# Shaping a nanobody against a Trp repressor family protein

The target is a Bacillaceae protein of the Trp operon repressor family, possibly a single domain of it. The site is mostly helical, with one patch running from residue 68 to 76 and another from 94 to 116, each including a short loop.

Target sequence: MMCCTKNKSFFEFSSEWGIYVDKKQANREQLFQAVLSLQTLEECIDFLTDLCTVQELAALEQRMEVARLLMNGHTYEMIEAETNARSTTISRVRKCLAKEQSGFQLAFDRLQKAERSQAH

Starting nanobody: QVQLQESGGGLVQPGGSLRLSCAASGRTISRYIVSWFRQAPGKEREFVATAFPADGETFYADSVQGRFTVSRDNAKNTVYLQMNSLKPEDTAVYYCAIWGFFPGESSTRYWGQGTQVTVSS

Predicted starting complex, target first:
Amino acid sequence: MMCCTKNKSFFEFSSEWGIYVDKKQANREQLFQAVLSLQTLEECIDFLTDLCTVQELAALEQRMEVARLLMNGHTYEMIEAETNARSTTISRVRKCLAKEQSGFQLAFDRLQKAERSQAH
Amino acid sequence: QVQLQESGGGLVQPGGSLRLSCAASGRTISRYIVSWFRQAPGKEREFVATAFPADGETFYADSVQGRFTVSRDNAKNTVYLQMNSLKPEDTAVYYCAIWGFFPGESSTRYWGQGTQVTVSS
């Protein structure tokens, strides 16, 4: 079991306190930079399939679909029936869509614009 | 193409009330997410309130929770923002916006032109 003392005995095995803080930020930046480096759908599929368990990837897919259905004006009941998402998942996605600068809104806007450009 | 026109802004004393209207034309807005935002001079635009279409669920910024109420009148194709207990900090240009998937269009959001609200003694 990981040590639960307030003195952070597990993380204090790192002899460099600043390196620990920088490492958390570096890990997060590394993940997002890896995502930004992907150039094809096949590369995205390969990376996310390696990174995620089957269940984790399915949950990401479900949240994306919930967002899409909310943007199409669907009710909670219809979304639950279509996606099997829990009500807490739907509520969380709805809160994201309520605010400006939603990442879902950004992604769908770009996907819709790209699709219309390619259709011509 | 949808057009949004805000109205109802003006000058009001602290503690007063105003009701903003956002009338839509070109599309029925009953199926779209509708939001109110505001932008004070020299500040970034900020979220105020959102109303979802199907279930009527609403969300508010912490700074306006309990004082502002967003509502819809689908028969009039109009959204309202009732603003009570107004404070000088509420002074801003208020914008309505709709978002969703608009048939035949690539954009997923449209903005109104804005209406000025000034709260001053």
């Amino acid at each position: 079991m990981m040590c639960c003392t307030k003195n952070k005995s597990f993380f204090e095995f790192s002899s460099e306190w600043g390196i620990y803080v920088d490492k958390k930020q570096a890990n997060r930046e590394q993940l997002f930079q890896a995502v930004l480096s992907l150039q094809t759908l096949e590369e995205c599929i390969d990376f996310l399939t390696d990174l995620c368990t089957v269940q984790e990837l399915a949950a990401l897919e479900q949240r994306m679909e919930v967002a899409r259905l909310l943007m199409n004006g669907h009710t909670y009941e219809m979304i639950e029936a279509e996606t099997n998402a829990r009500s807490t998942t739907i509520s969380r996605v709805r809160k994201c869509l309520a605010k400006e600068q939603s990442g879902f809104q950004l992604a769908f806007d770009r996907l819709q614009k790209a699709e219309r450009s390619q259709a011509h | 193409q949808v057009q949004l026109q805000e109205s109802g802004g003006g000058l009001v004393q602290p503690g007063g009330s105003l009701r903003l209207s956002c009338a839509a034309s070109g599309r029925t807005i009953s199926r779209y997410i509708v939001s109110w935002f505001r932008q004070a001079p020299g500040k970034e635009r900020e979220f105020v309130a959102t109303a979802f279409p199907a279930d009527g669920e609403t969300f508010y910024a912490d700074s306006v929770q309990g004082r502002f109420t967003v509502s819809r009148d689908n028969a009039k194709n109009t959204v309202y923002l009732q603003m009570n207990s107004l404070k000088p900090e509420d002074t801003a240009v208020y914008y309505c916006a709709i978002w969703g998937f608009f048939p035949g269009e690539s954009s997923t959001r449209y903005w109104g032109q804005g209406t000025q609200v000034t709260v001053s003694s």

Residues are numbered sequentially along each chain, without an antibody numbering scheme. Every structure and every change in binding described here is computed rather than measured. Each variant is compared with the reference, the best design up to that point.

## The contact with target D109

Relative to the reference, T108G makes the nanobody a poorer predicted binder. The binder's T108, in CDR3, packs against target D109 and hydrogen-bonds to it through both backbone and side chain. Glycine has no hydroxyl to offer the carboxylate and loosens the backbone, and either could explain why the complex is no longer modelled reliably. T108 stays.

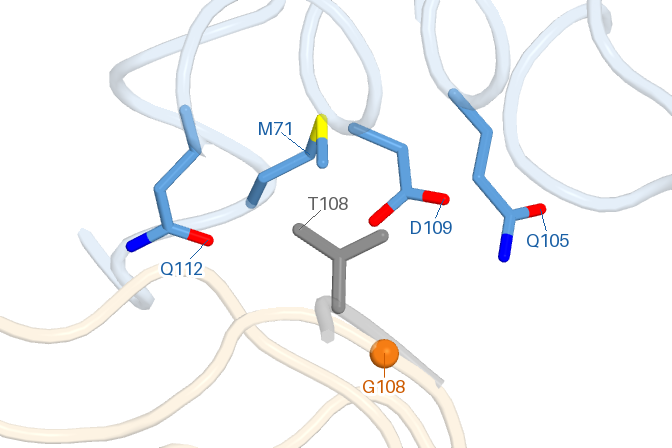
T108G beside target M71, Q105, D109 and Q112, with the old side chain in gray, the new one in orange and target residues in blue. Only one of the repeated predictions is pictured each time, with dashes for its possible hydrogen bonds; the discussion ignores those that don't recur across predictions.

## Across CDR2, CDR1 and CDR3

In the prediction, F59V seems to leave complex formation essentially unaffected. In CDR2, F59 lies against target R94, K95 and A98, while the shorter valine reaches only the last two. Elsewhere, the binder's E57 loses its salt bridge to target R94 and its W99 picks up target L97. An aromatic ring appears dispensable here, but with no gain the swap is not kept.

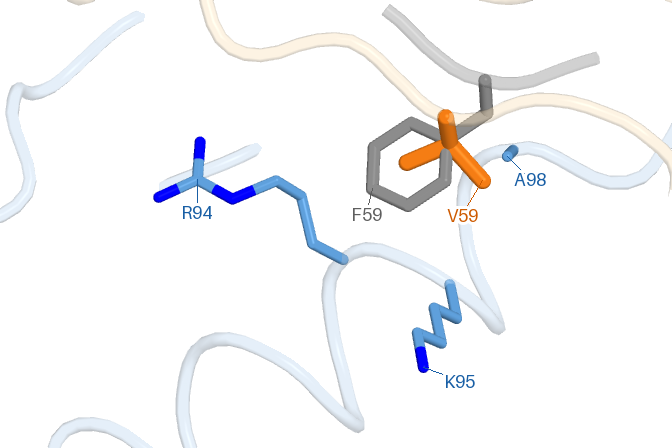
F59V with target R94, K95 and A98.

If R31K is made, the binder is expected to bind about equally well. This CDR1 arginine only grazes target N72 and G73, as does lysine, so one peripheral positive charge replaces another. New packing of binder W99 on target L97 and binder R109 on target Q105 brings no net benefit, and the reference stands.

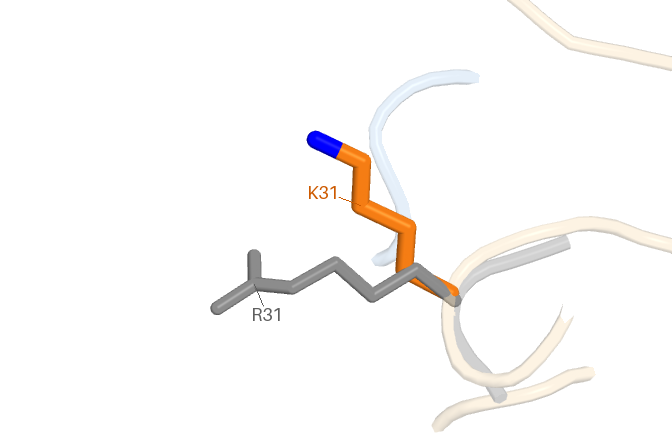
R31K, with no target residue near enough to be drawn.

What G104D does to predicted binding is reduce it sharply. The binder's G104, in CDR3, only brushes target R116. An aspartate might look like a partner for that arginine, yet the variant has no dependable docked arrangement. So faint a contact does not explain the loss, and the swap is dropped.

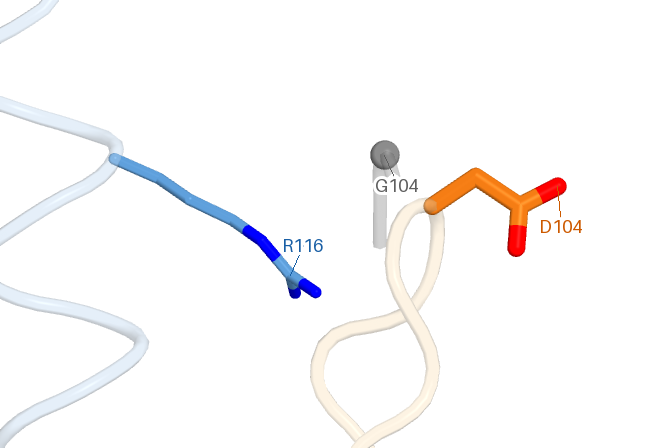
G104D with target R116.

## CDR2 and target residues 70 to 76

Think of P53M as a predicted upgrade to binding. The binder's P53 packs on target G73, whereas methionine makes no lasting contact with the target. Neighboring A54 shifts from target T75 onto G73, and binder E57 gives up its salt bridge to target R94. These contacts do not account for the gain, though removing proline's backbone restraint may let CDR2 settle more comfortably. P53M becomes the reference.

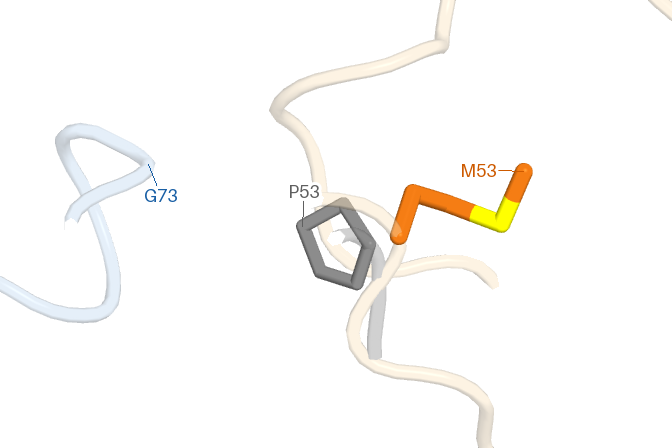
P53M with target G73.

F52L makes the nanobody a much poorer predicted binder than this reference. The ring of the binder's F52 rests on target L70, R94 and L97, a surface of two leucines and a long arginine side chain. Leucine is also hydrophobic, but it is smaller and lacks a flat face, and no convincing complex emerges. Hydrophobicity alone appears insufficient, so F52 is retained.

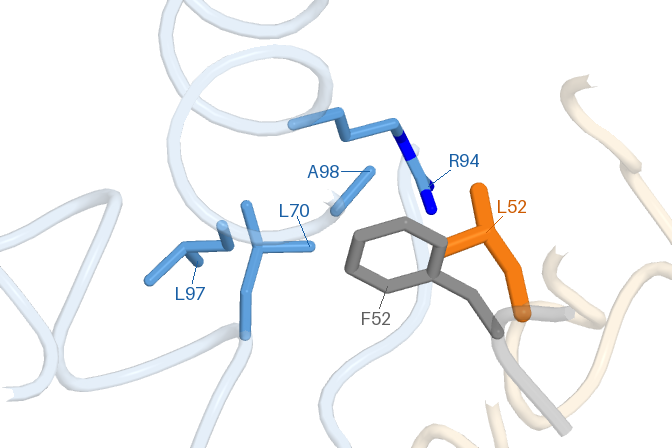
F52L laid onto the reference pose, with target L70, R94, L97 and A98.

D55G seems to strongly disfavor formation of the modelled complex. The binder's D55 packs on target T75, hydrogen-bonds to the backbone of Y76 and forms a salt bridge with R94. One short acidic side chain thus ties both patches of the site together. Glycine can do none of that side chain's work, which probably explains why the docking becomes uncertain. The aspartate stays.

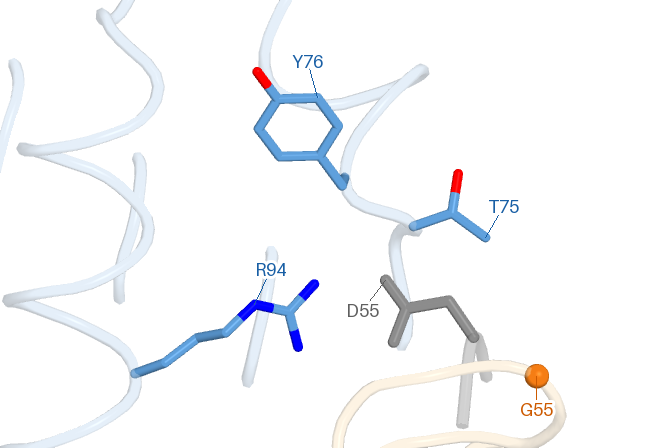
D55G laid onto the reference pose, with target T75, Y76 and R94.

## Around target M71 and N72

With R31Q, the binder is expected to bind about as well as before. In the present reference, its R31 hydrogen-bonds to the backbone of target N72, while glutamine merely skims G73. Losing both the bond and the charge costs little, as one might expect at a rim where water can take over. R31 remains.

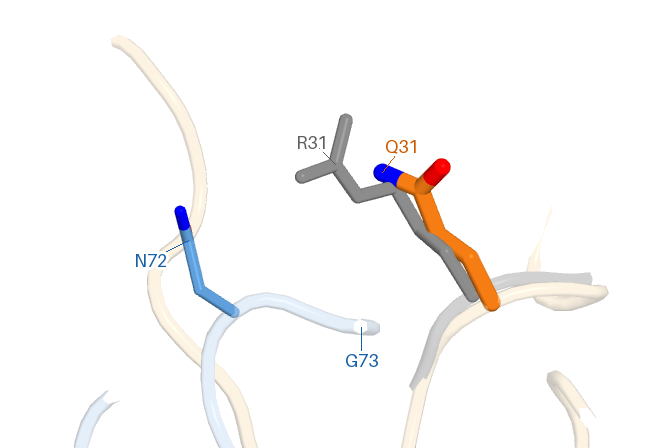
R31Q with target N72 and G73.

The predicted effect of I33W is a large reduction in binding. In CDR1, I33 packs against target M71, a good match of two nonpolar side chains. With tryptophan, the nanobody cannot be placed with confidence. The likely reason is that the bulky, rigid indole overfills a space suited to isoleucine, and the swap is discarded.

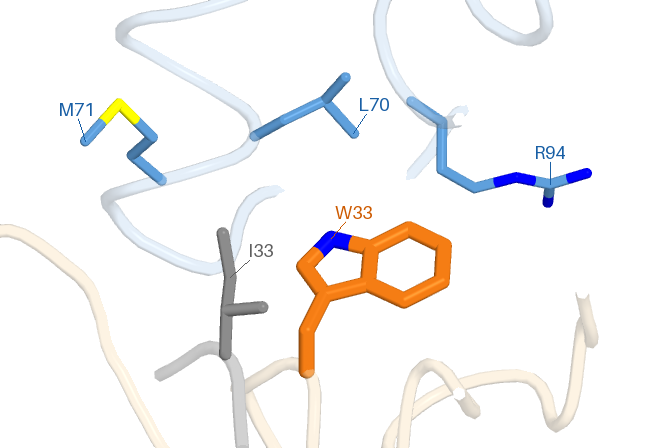
I33W with target L70, M71 and R94.

W99Y is best seen as a neutral swap for predicted binding. The binder's W99, in CDR3, packs on target Q105, and tyrosine keeps that contact while adding M71 and L97. Either aromatic seems to serve, and touching more residues does not by itself improve the design. The reference keeps W99.

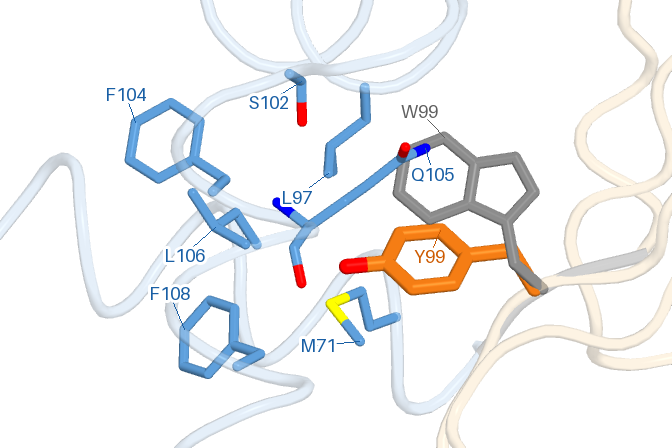
W99Y with target M71, L97, S102, F104, Q105, L106 and F108.

## Beside target R94 and R116

Relative to the reference, F52R gives a far poorer predicted binder. The binder's phenylalanine contacts with target L70, R94 and L97 give way to no trustworthy pose at all. Arginine is long enough, but it would bring a positive charge against two leucines and next to another arginine. Like leucine, it presumably cannot reproduce the ring's fit, and it is not kept.

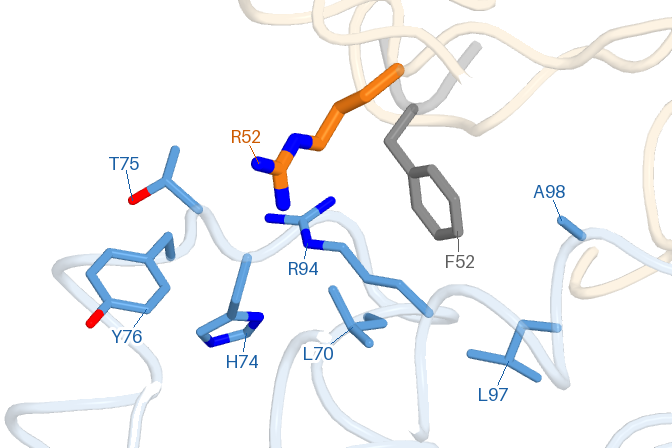
F52R laid onto the reference pose, with target L70, H74, T75, Y76, R94, L97 and A98.

G104D, now on the P53M background, seems to leave predicted complex formation unaffected. The binder's aspartate, like the glycine, makes only glancing contact with target R116 and forms no salt bridge. The same swap was very costly in the starting design, and the contacts do not explain the difference. Its effect may depend on background or reflect uncertainty in the modelling. It helps in neither case, so G104 stays.

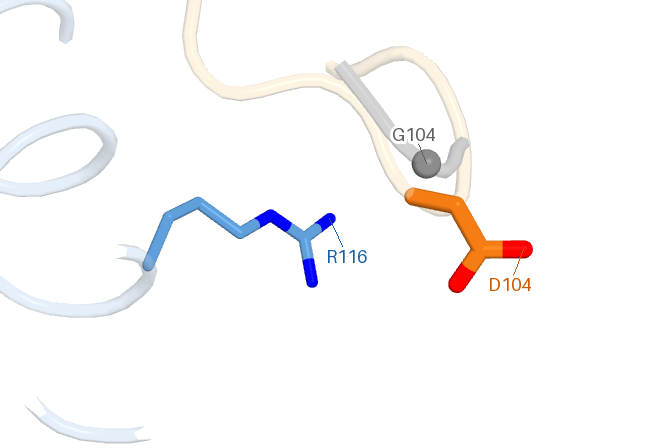
G104D with target R116.

If E57K is made, predicted binding stays about the same. The binder's E57 packs on target R94, and lysine does likewise. A charge reversal next to arginine sounds risky, but this reference has already lost the salt bridge between them. What remains is probably contact along the side chain's carbons, which either residue supplies. E57 is left in place.

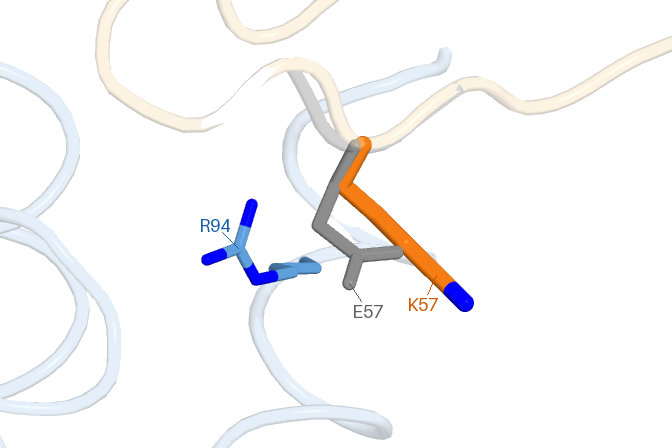
E57K with target R94.

What F52G does to modelled binding is cut it severely. Glycine removes the whole side chain with which the binder covers target L70, R94 and L97, and no credible complex is found. Together with leucine and arginine, this suggests that the position needs the size and shape of the ring, although no other aromatic is tested. F52 is kept.

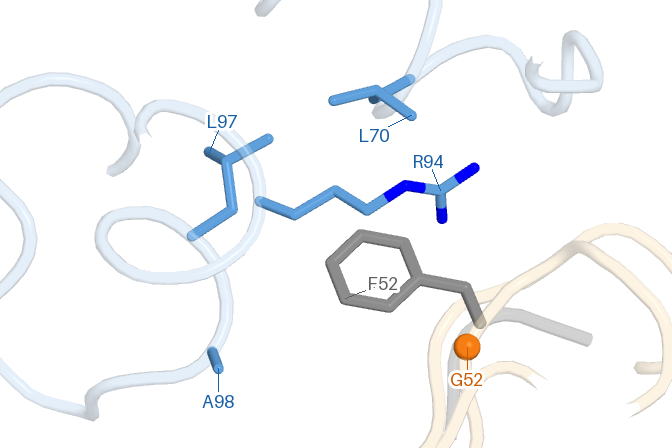
F52G laid onto the reference pose, with target L70, R94, L97 and A98.

## Along target R94 to A98

Think of F59L as an improvement in predicted binding. The binder's F59 packs on target R94, K95 and A98, and leucine holds the first two. Meanwhile, binder R109 gains a hydrogen bond to target Q105, binder T50 loses its bond to the backbone of target A98, and binder F52 slips off target L97.

Leucine may suit the aliphatic stems of the two basic residues, reaching R94 where valine did not. Valine was tested before P53M, however, and the mixed contact changes leave the cause open. F59L joins P53M in the reference.

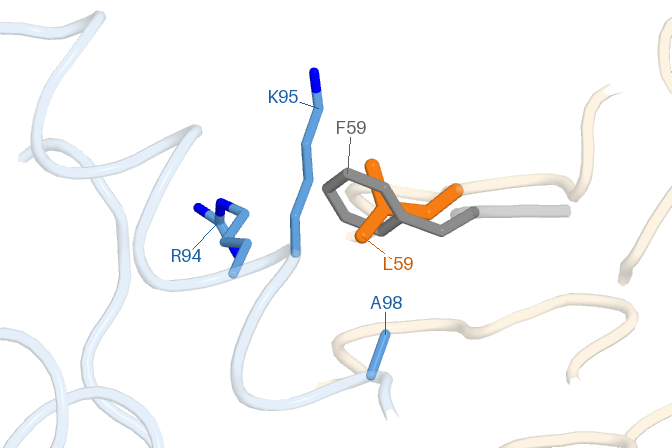
F59L with target R94, K95 and A98.

## CDR3 between target M71 and F108

F101E makes the nanobody a much weaker predicted binder. The binder's F101 nestles among target R68, M71, N72 and F108, and forms a backbone-to-backbone hydrogen bond with M71. Glutamate could in principle pair with R68, but it would replace a broad nonpolar ring with a charge beside methionine and phenylalanine. That mismatch probably explains the lack of a well-defined complex. F101 stays.

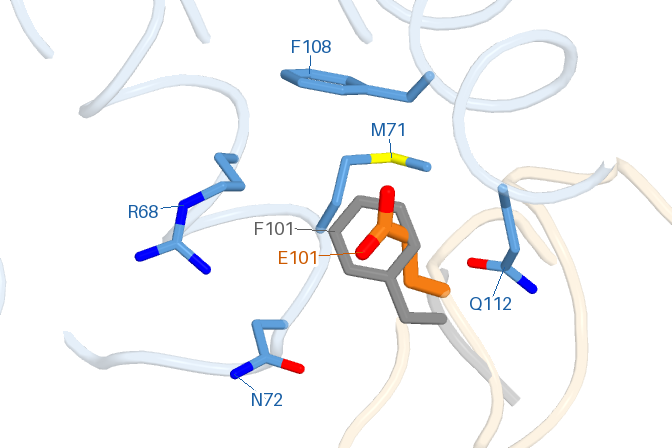
F101E laid onto the reference pose, with target R68, M71, N72, F108 and Q112.

## What the target wants

The best design is P53M+F59L. It is predicted to bind far better than the starting nanobody, with a confidently modelled interface.

Final sequence: QVQLQESGGGLVQPGGSLRLSCAASGRTISRYIVSWFRQAPGKEREFVATAFMADGETLYADSVQGRFTVSRDNAKNTVYLQMNSLKPEDTAVYYCAIWGFFPGESSTRYWGQGTQVTVSS

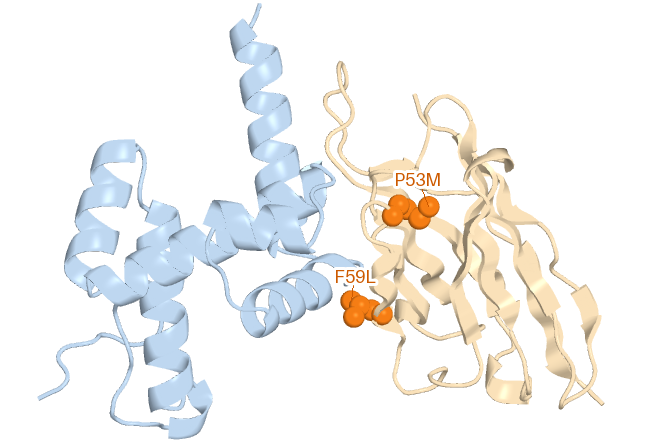
The whole final complex, with the target in pale blue, the binder in pale orange and the side chains that differ from the start as orange spheres.

The predictions favor phenylalanine at binder position 52, against target L70 and R94, and at 101, among target R68, M71, N72 and F108. They favor a compact hydrophobic residue at 33 against target M71, aspartate at 55 to link target Y76 and R94, and threonine at 108 to bond with target D109. In CDR2, methionine is preferred to proline at 53, and leucine to phenylalanine at 59. The binder's framework also covers target E100 with F37, W111 and a salt bridge from R45, though no variant tests these.

There is latitude at binder positions 31 and 57 for the long polar residues tried, and at 99 for tryptophan or tyrosine. The predictions argue against replacing either key phenylalanine with a charge, shrinking 52, putting a bulky ring at 33, or stripping the side chain from 55 or 108. Aspartate at 104 offers no predicted gain and carries some risk, despite the nearby target arginine.